Student: The target is the acyl-CoA-binding protein (ACBP) of Fasciola: MFCLPSFLFIYSSVTYRAMTTIEEKFAEVAEEVKHLQKRPDNNELLQLYGLYKQATAGDNNTSQPVALRIEAKSKWDSWNSKKGMSKEQAMKEYVEFASSMKTKYGMESQK

The starting nanobody is: QVQLQESGGGLVQPGGSLRLSCAASGTLSDTNEMGWYRQAPGKERELVASIAPYNLTSYAESVEGRFTISRDNVKNTLYLQMNSLKPEDTAMYYCRDIDSGSWGQGTQVTVSS

Predicted structure:
Amino acid sequence: MFCLPSFLFIYSSVTYRAMTTIEEKFAEVAEEVKHLQKRPDNNELLQLYGLYKQATAGDNNTSQPVALRIEAKSKWDSWNSKKGMSKEQAMKEYVEFASSMKTKYGMESQK
Amino acid sequence: QVQLQESGGGLVQPGGSLRLSCAASGTLSDTNEMGWYRQAPGKERELVASIAPYNLTSYAESVEGRFTISRDNVKNTLYLQMNSLKPEDTAMYYCRDIDSGSWGQGTQVTVSS
Repeated sequence: MFCLPSFLFIYSSVTYRAMTTIEEKFAEVAEEVKHLQKRPDNNELLQLYGLYKQATAGDNNTSQPVALRIEAKSKWDSWNSKKGMSKEQAMKEYVEFASSMKTKYGMESQK
Repeated sequence: QVQLQESGGGLVQPGGSLRLSCAASGTLSDTNEMGWYRQAPGKERELVASIAPYNLTSYAESVEGRFTISRDNVKNTLYLQMNSLKPEDTAMYYCRDIDSGSWGQGTQVTVSS
């Protein structure tokens, strides 16, 4: 009567690094934009939000919150405008836009 | 699996203030979208306020300027500061983690003289 699980693990642990490159960069800039020296304007924050939601949740399949809200720019519209974009493409566009926010507004005094 | 527990409801006179709290059993982060909903007798549950990443907030028109949503990620708590309360604010108030769809059990707010 034999248990053989140990011998089979040696060959299955080779590929971890390639899986995380864009995901790691996305997570890094998502944290960094919390520490901008100045707060981006509302349209820029909505763009960050829409790309973030598309990257993490995919297409917006929720109903538009229409009732008593008349204001134009909203979280829902920003996310919904990204519908059809793959999560990977949304991560790339988030990284690009978030990086431009770092350049435009500067980072707080922290490393 | 996040569990949500509201508190802070009660009876208050018109013009008064209350602060609702929603304690989460899991970790809240800046990246979660959270909201307060309310349901008055005979009406549908409606969104009152929400807070999303980058502290993007939204408010129902009927409460804008009077209510303020906020969160404290160290305490894992969502808040709703309700000022200048009116009788039409009377409802059961619910906390929701919008990303997961989880609901709290609700806390009653009654505004009456």

Tutor: Every structure and outcome here is a computer prediction, not a laboratory measurement.

Student: Numbering each chain sequentially, the first round makes the change S50R in the binder's CDR2. What happens?

Tutor: It is predicted to weaken binding sharply. Ser50 hydrogen-bonds to the target's Lys75, and with arginine there is no reliable model of the complex. A long, positive side chain probably fits poorly where a small hydroxyl meets a lysine. The starting design remains our template, the best so far.

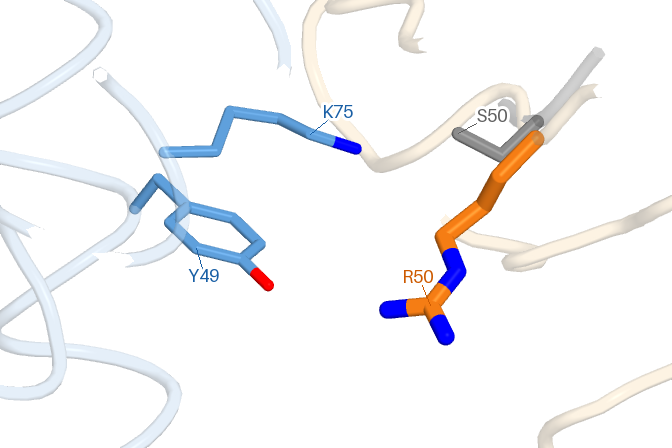
S50R near target Tyr49 and Lys75, with the old side chain in gray, the new one in orange and target residues in blue. Dashes in these pictures mark polar contacts in a single prediction; the description keeps to bonds found in a majority of the models.

Student: What about Y54F together with S58G, both in CDR2?

Tutor: The pair underperforms in silico. Tyr54 lies against the target's Val33, Leu45, Leu48, Tyr49 and Tyr94 and hydrogen-bonds to that last residue, while Ser58 only grazes target Lys75. Phenylalanine lacks the hydroxyl and glycine may loosen the backbone, but the variant's placement is uncertain, and either change could be responsible.

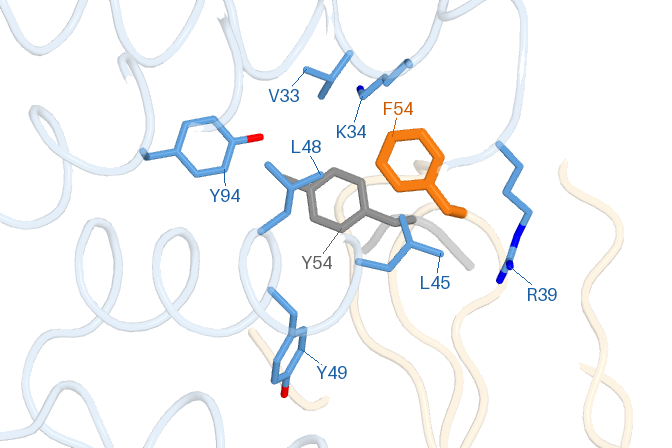
Y54F among target Val33, Leu45, Leu48, Tyr49 and Tyr94.

Student: How does E33Y in CDR1 fare?

Tutor: It is predicted to be very damaging. Glu33 makes a salt bridge with the target's Lys75 and a hydrogen bond with its Tyr49. Tyrosine removes the charge and adds bulk, which may be why no convincing complex emerges.

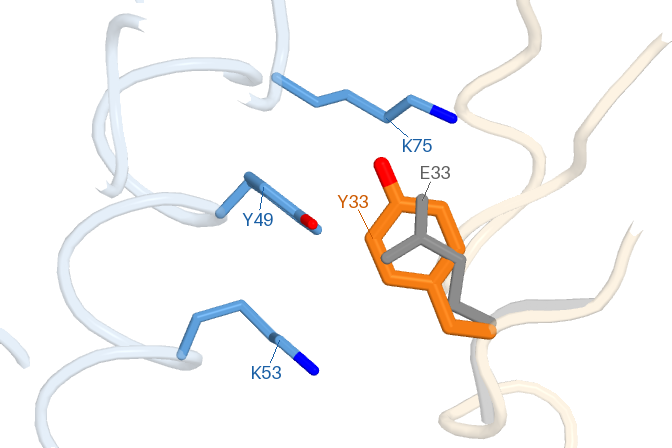
E33Y laid onto the template's pose, beside target Tyr49, Lys53 and Lys75.

Student: And P53I, in CDR2?

Tutor: This is predicted to strengthen binding and becomes the template. Proline rested on target Tyr49 and Tyr52, whereas isoleucine meets target Leu48 and the binder shifts. Its Glu33 gains a salt bridge to target Lys53, and its Tyr54 trades the hydrogen bond with target Tyr94 for one to the backbone of target Val33. The salt bridge from binder Asp30 to target Lys34 is lost. The benefit may come from this reseating as much as from the new hydrophobic contact.

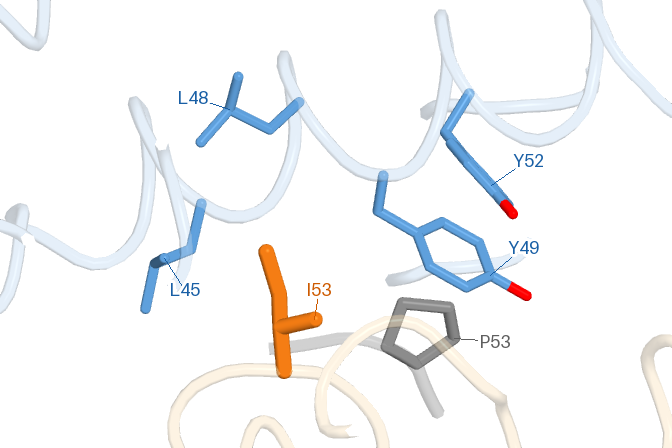
P53I with target Leu45, Leu48, Tyr49 and Tyr52.

Student: With Ile53 in place, what do A52Q and Y59W do in CDR2?

Tutor: Together they are predicted to weaken binding, so neither is kept. Gln52 touches target Tyr49 as alanine did, and Trp59 reaches target Arg69 and Glu71, where tyrosine had no lasting contact. However, binder Glu33 loses its hydrogen bond and packing with target Tyr49. That loss may outweigh the gains, though it cannot be assigned to either change.

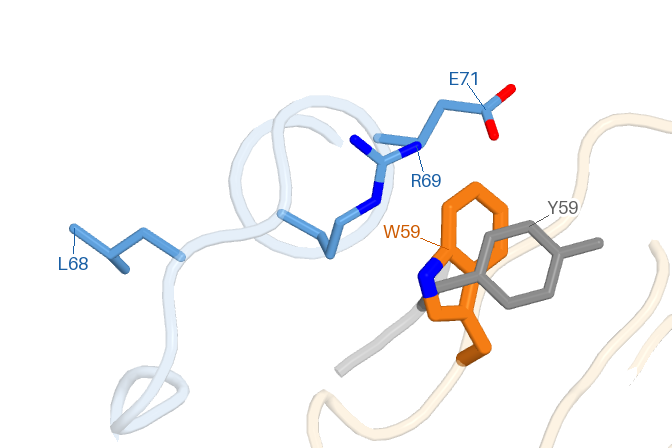
Y59W beside target Leu68, Arg69 and Glu71.

Student: What follows from L56I in the same loop?

Tutor: It is predicted to be tolerated, without a gain, so the template stays. Both side chains touch target Leu45 and Lys75, and isoleucine exchanges target Leu46 for Tyr49. Nearby, binder Tyr54 switches its hydrogen bonding to the backbone of target Ala30. Two hydrophobic residues of equal size seem to serve about equally here.

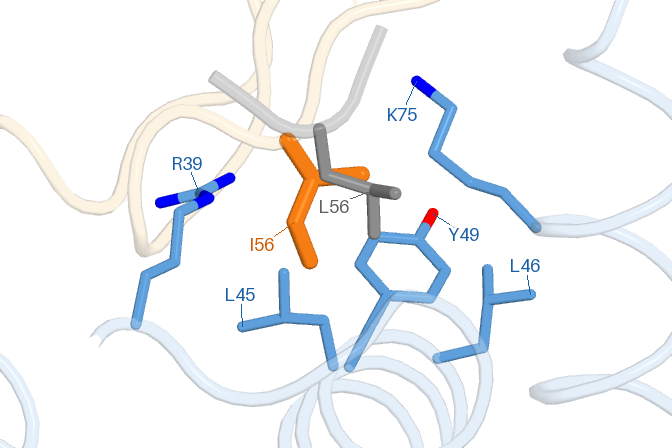
L56I near target Leu45, Leu46, Tyr49 and Lys75.

Student: Back in CDR1, how about T31E?

Tutor: Predicted binding is about the same, and the change is not adopted. Threonine only brushed target Lys34, while glutamate forms a salt bridge with it and leans on target Tyr52. But it also approaches the target's own Glu31, a like charge, and as the binder shifts, its Glu33 loses the bridge to target Lys53. The gains and costs plausibly cancel.

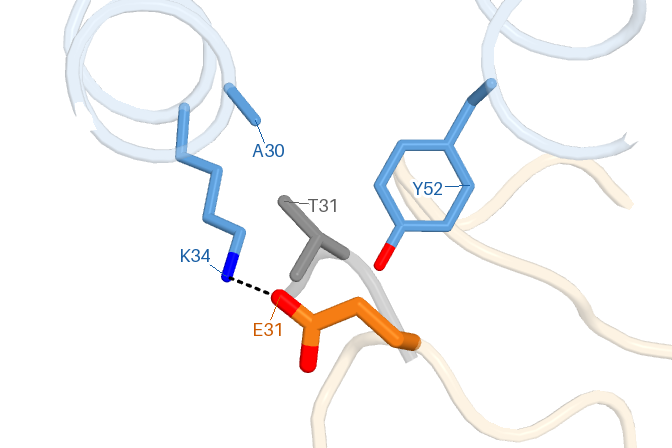
T31E with target Ala30, Lys34 and Tyr52.

Student: What does I98Y do in CDR3?

Tutor: It underperforms the template in silico. Ile98 has only a marginal contact with target Lys53, and tyrosine finds no consistent partner. The contacts do not explain this result.

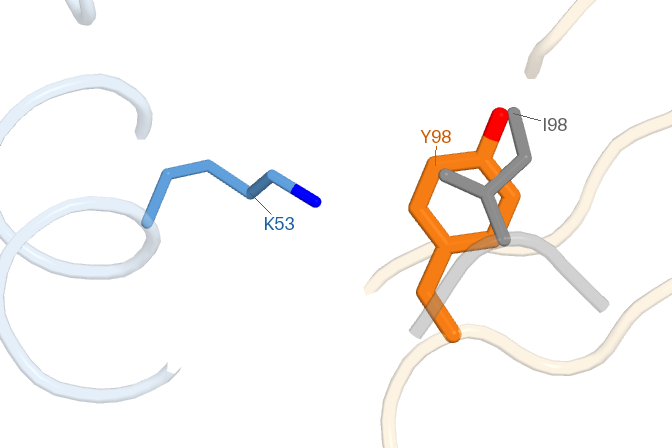
I98Y near target Lys53.

Student: And next door, D99W?

Tutor: Binding is predicted to be much weaker. In the template, Asp99 sits at the fringe of target Tyr52 and Lys53, and in the starting design it formed a salt bridge with that lysine. The tryptophan variant cannot be placed with confidence. A small acid may suit this positive neighbor far better than a bulky, neutral ring does.

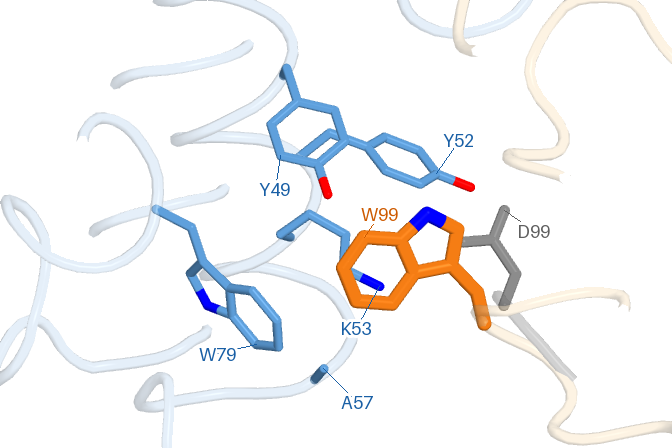
D99W laid onto the template's pose, near target Tyr52, Lys53 and Trp79.

Student: What happens with A52M in CDR2?

Tutor: It comes out level in silico, so alanine stays. Methionine keeps the contact with target Tyr49 and extends to target Lys75. Meanwhile binder Leu56 loses touch with that lysine, and binder Glu33 loses its bridge to target Lys53. The longer side chain seems to gain contact at its neighbors' expense.

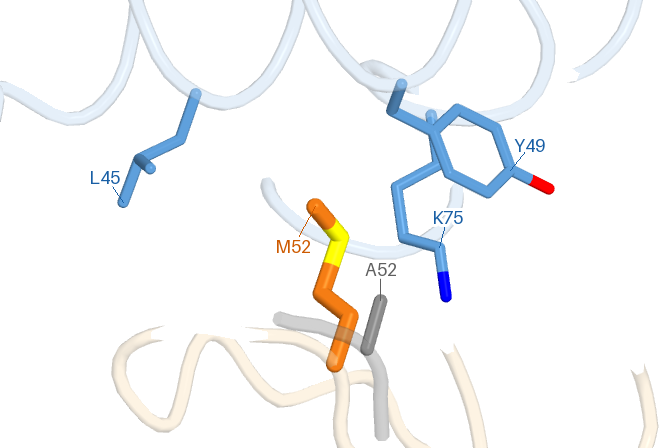
A52M beside target Leu45, Tyr49 and Lys75.

Student: Suppose E33G in CDR1 is combined with Y54R in CDR2?

Tutor: That is predicted to be severely damaging, and it leaves no trustworthy pose. In the template, Glu33 pairs with target Lys53 and Lys75, while Tyr54 hydrogen-bonds to the target backbone at Val33, Lys34 and Leu36. Glycine cannot make those salt bridges, and arginine would bring positive charge near target Lys34 and Arg39. Both are plausible costs, which this round cannot separate.

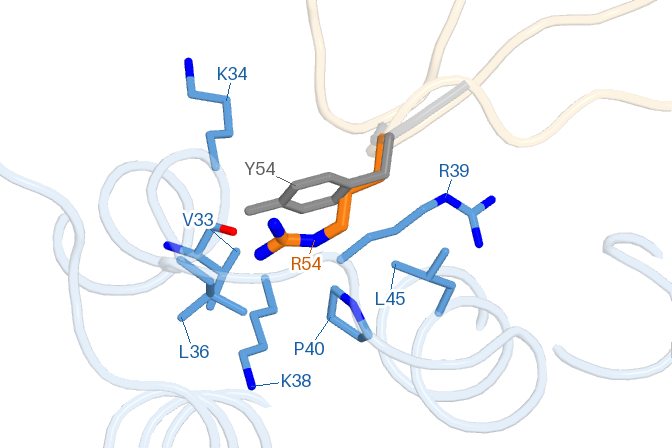
Y54R laid onto the template's pose, among target Val33, Lys34, Leu36 and Arg39.

Student: How about T31F in CDR1 with N55F in CDR2?

Tutor: The pair underperforms by a wide margin in silico. Thr31 and Asn55 make only glancing contacts, with target Lys34 and Arg39 respectively, and the variant has no dependable placement. Large nonpolar rings might crowd these polar edges or alter the loops, but the contacts leave the cause open.

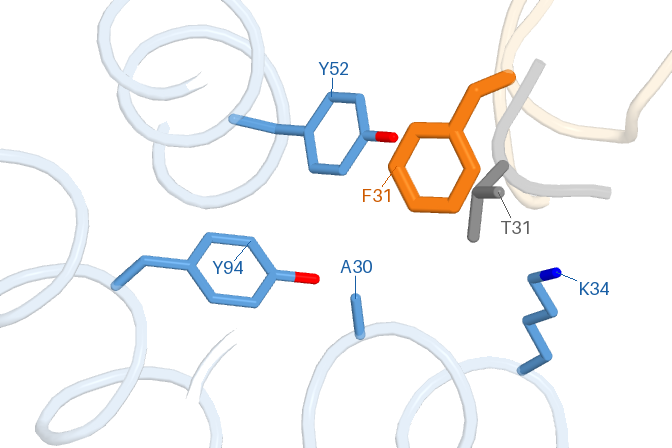
T31F near target Ala30, Lys34, Tyr52 and Tyr94.

Student: What does Y54M do on its own?

Tutor: It is predicted to weaken binding greatly. Methionine still lies against target Arg39, Pro40 and Leu45, and its backbone still bonds to that arginine. Its side chain, however, cannot donate the hydrogen bonds that tyrosine made to the target backbone, and binder Glu33 also loses its bridge to target Lys53. Hydrophobic contact alone appears insufficient here.

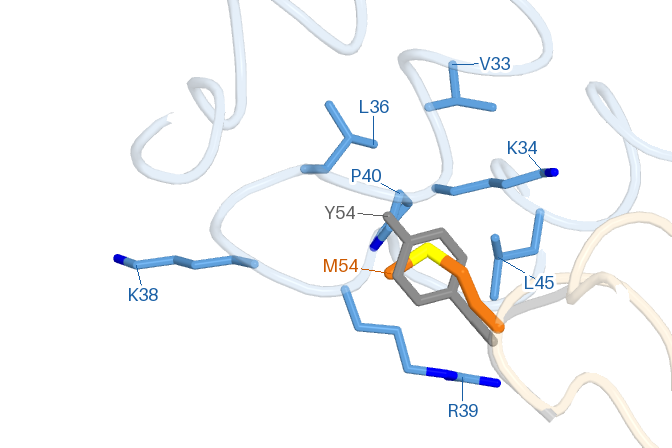
Y54M among target Val33, Lys34, Arg39, Pro40 and Leu45.

Student: And Y54K?

Tutor: Lysine is predicted to be damaging too, though less so than methionine. It donates a hydrogen bond to the backbone of target Lys34 and touches that residue and target Leu45, but gives up tyrosine's packing against target Val33, Arg39 and Pro40. A donor on a thin, flexible chain seems to replace only part of what tyrosine offers.

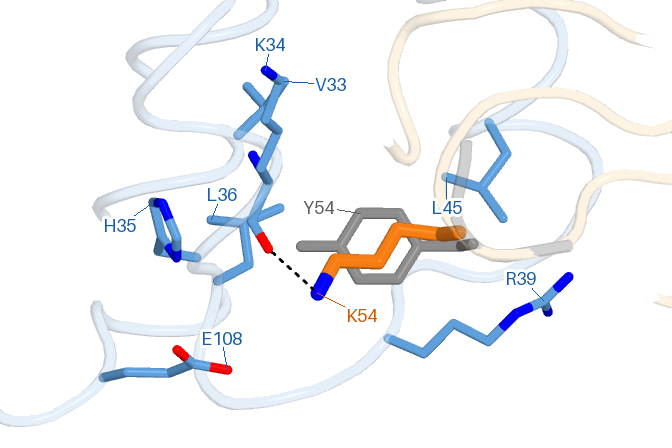
Y54K with target Val33, Lys34, Arg39 and Leu45.

Student: What comes of D30W in CDR1 plus Y59V in CDR2?

Tutor: This variant underperforms in silico. Asp30 was just within reach of target Lys34, whereas Trp30 settles on nothing, and Val59 picks up a contact with target Arg69. Removing an acid near a lysine may be the cost, but neither change is tested alone.

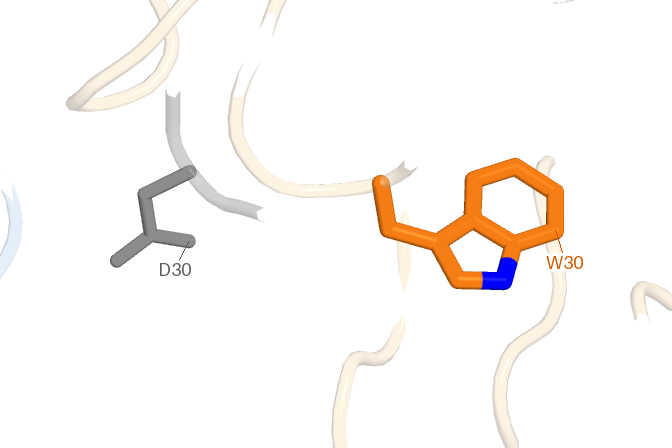
D30W with the old binder laid onto the new pose and no target residue close enough to draw.

Student: How does Y54W compare with the template?

Tutor: It is predicted to be tolerated, with no advantage, so tyrosine remains. Tryptophan hydrogen-bonds to the backbone of target Val33 and spreads over the target's Lys34, Leu36, Lys38, Arg39, Pro40 and Leu45. Alongside the other substitutions, this suggests that the site favors an aromatic ring carrying a hydrogen-bond donor.

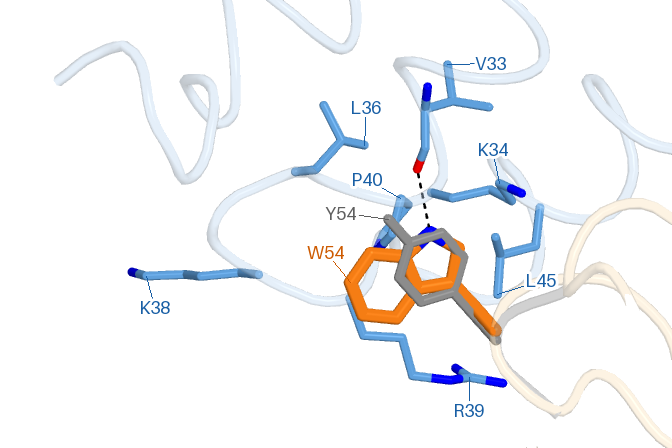
Y54W among target Val33, Lys34, Leu36, Lys38, Arg39, Pro40 and Leu45.

Student: What about T31N in CDR1?

Tutor: It outperforms the template in silico and is carried forward with Ile53. Where threonine hardly reached target Lys34, asparagine hydrogen-bonds to it and to target Tyr52, also resting on that ring. The binder shifts so that its Ile53 meets target Tyr52, and its Tyr54 meets target Leu48 and exchanges its earlier backbone partners for target Ala30. A neutral amide may suit this spot because it makes polar contacts without the repulsion that glutamate faced.

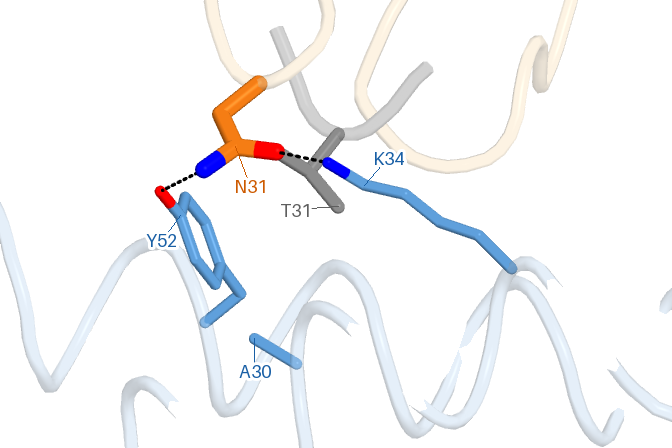
T31N beside target Ala30, Lys34 and Tyr52.

Student: On that template, what do L56I and Y59Q do in CDR2?

Tutor: The combination is predicted to be advantageous, and both changes join the template. Ile56 keeps target Leu45 and Tyr49 but lets go of Leu46 and Lys75. Tyr59 only skimmed target Glu71, whereas Gln59 makes a main-chain hydrogen bond with the backbone of target Arg69. The binder's framework also engages, with Glu61 against target Ala67 and Leu68, and Glu64 in a salt bridge with target Arg69. This broader interface may outweigh the lost hydrogen bond between binder Asn31 and target Tyr52. L56I was neutral on an earlier template, but Y59Q is never tested alone, so the credit belongs to the pair.

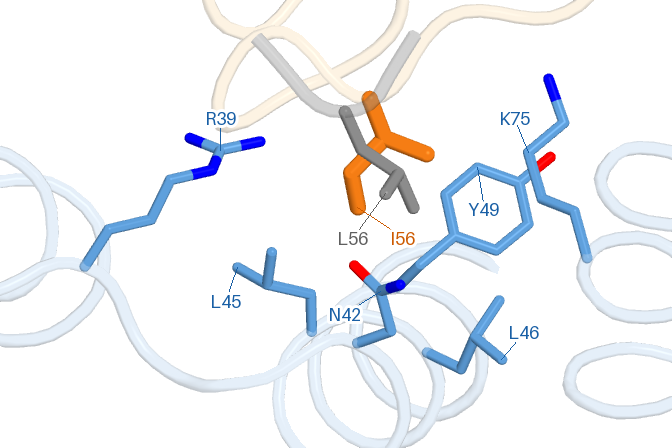
L56I with target Leu45, Leu46, Tyr49 and Lys75.

Student: And S50A with I53F, also in CDR2?

Tutor: They are predicted to weaken binding substantially and are dropped. Alanine cannot keep serine's hydrogen bond to target Lys75. Phe53 leaves target Tyr52 for Leu45, Leu48 and Tyr49, while binder Tyr54 loses its hold on target Ala30 and Leu48, and binder Asn31 loses its bond to target Lys34. The missing hydroxyl, a ring displacing its neighbor, or both could be to blame.

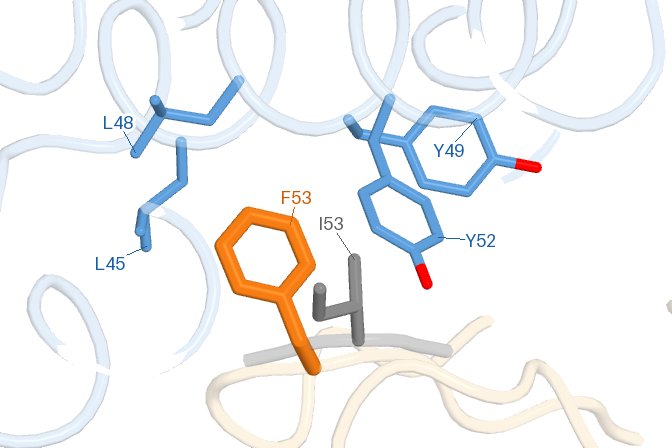
I53F among target Leu45, Leu48, Tyr49 and Tyr52.

Student: Which design is best overall?

Tutor: The one carrying T31N, P53I, L56I and Y59Q. It far outperforms the start in silico, and its interface is predicted with confidence. Its sequence is: QVQLQESGGGLVQPGGSLRLSCAASGTLSDNNEMGWYRQAPGKERELVASIAIYNITSQAESVEGRFTISRDNVKNTLYLQMNSLKPEDTAMYYCRDIDSGSWGQGTQVTVSS

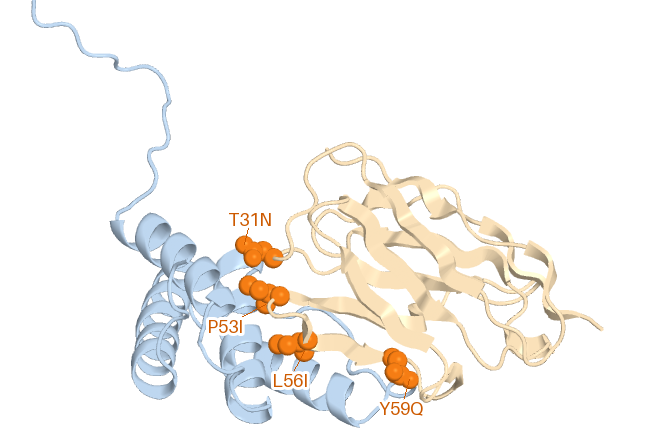
The final complex, with the target in pale blue, the binder in pale orange and the side chains that differ from the start as orange spheres.

Student: So what does this target want from a binder?

Tutor: The predictions favor acidic and small polar side chains facing its lysines. Binder Glu33 bridges target Lys53 and Lys75, supported by binder Asp99 at the former and the hydroxyls of binder Ser50 and Ser58 at the latter. Binder Asp30 and the neutral amide of Asn31 engage target Lys34.

Against the target's helical surface around Leu45, Tyr49 and Tyr52, they favor compact hydrophobic residues in CDR2, namely Ala52, Ile53 and Ile56. Binder position 54 does best with an aromatic hydrogen-bond donor, tyrosine or tryptophan, that reaches the target backbone. The binder's Gln59, Glu61 and Glu64 then extend the interface onto the target loop from Ala67 to Arg69.

The predictions argue against arginine at binder position 50, aromatic replacements for Glu33, Ile98 or Asp99, and flexible chains in place of Tyr54. They also give no reward to larger side chains whose new contacts come at the cost of the existing polar network.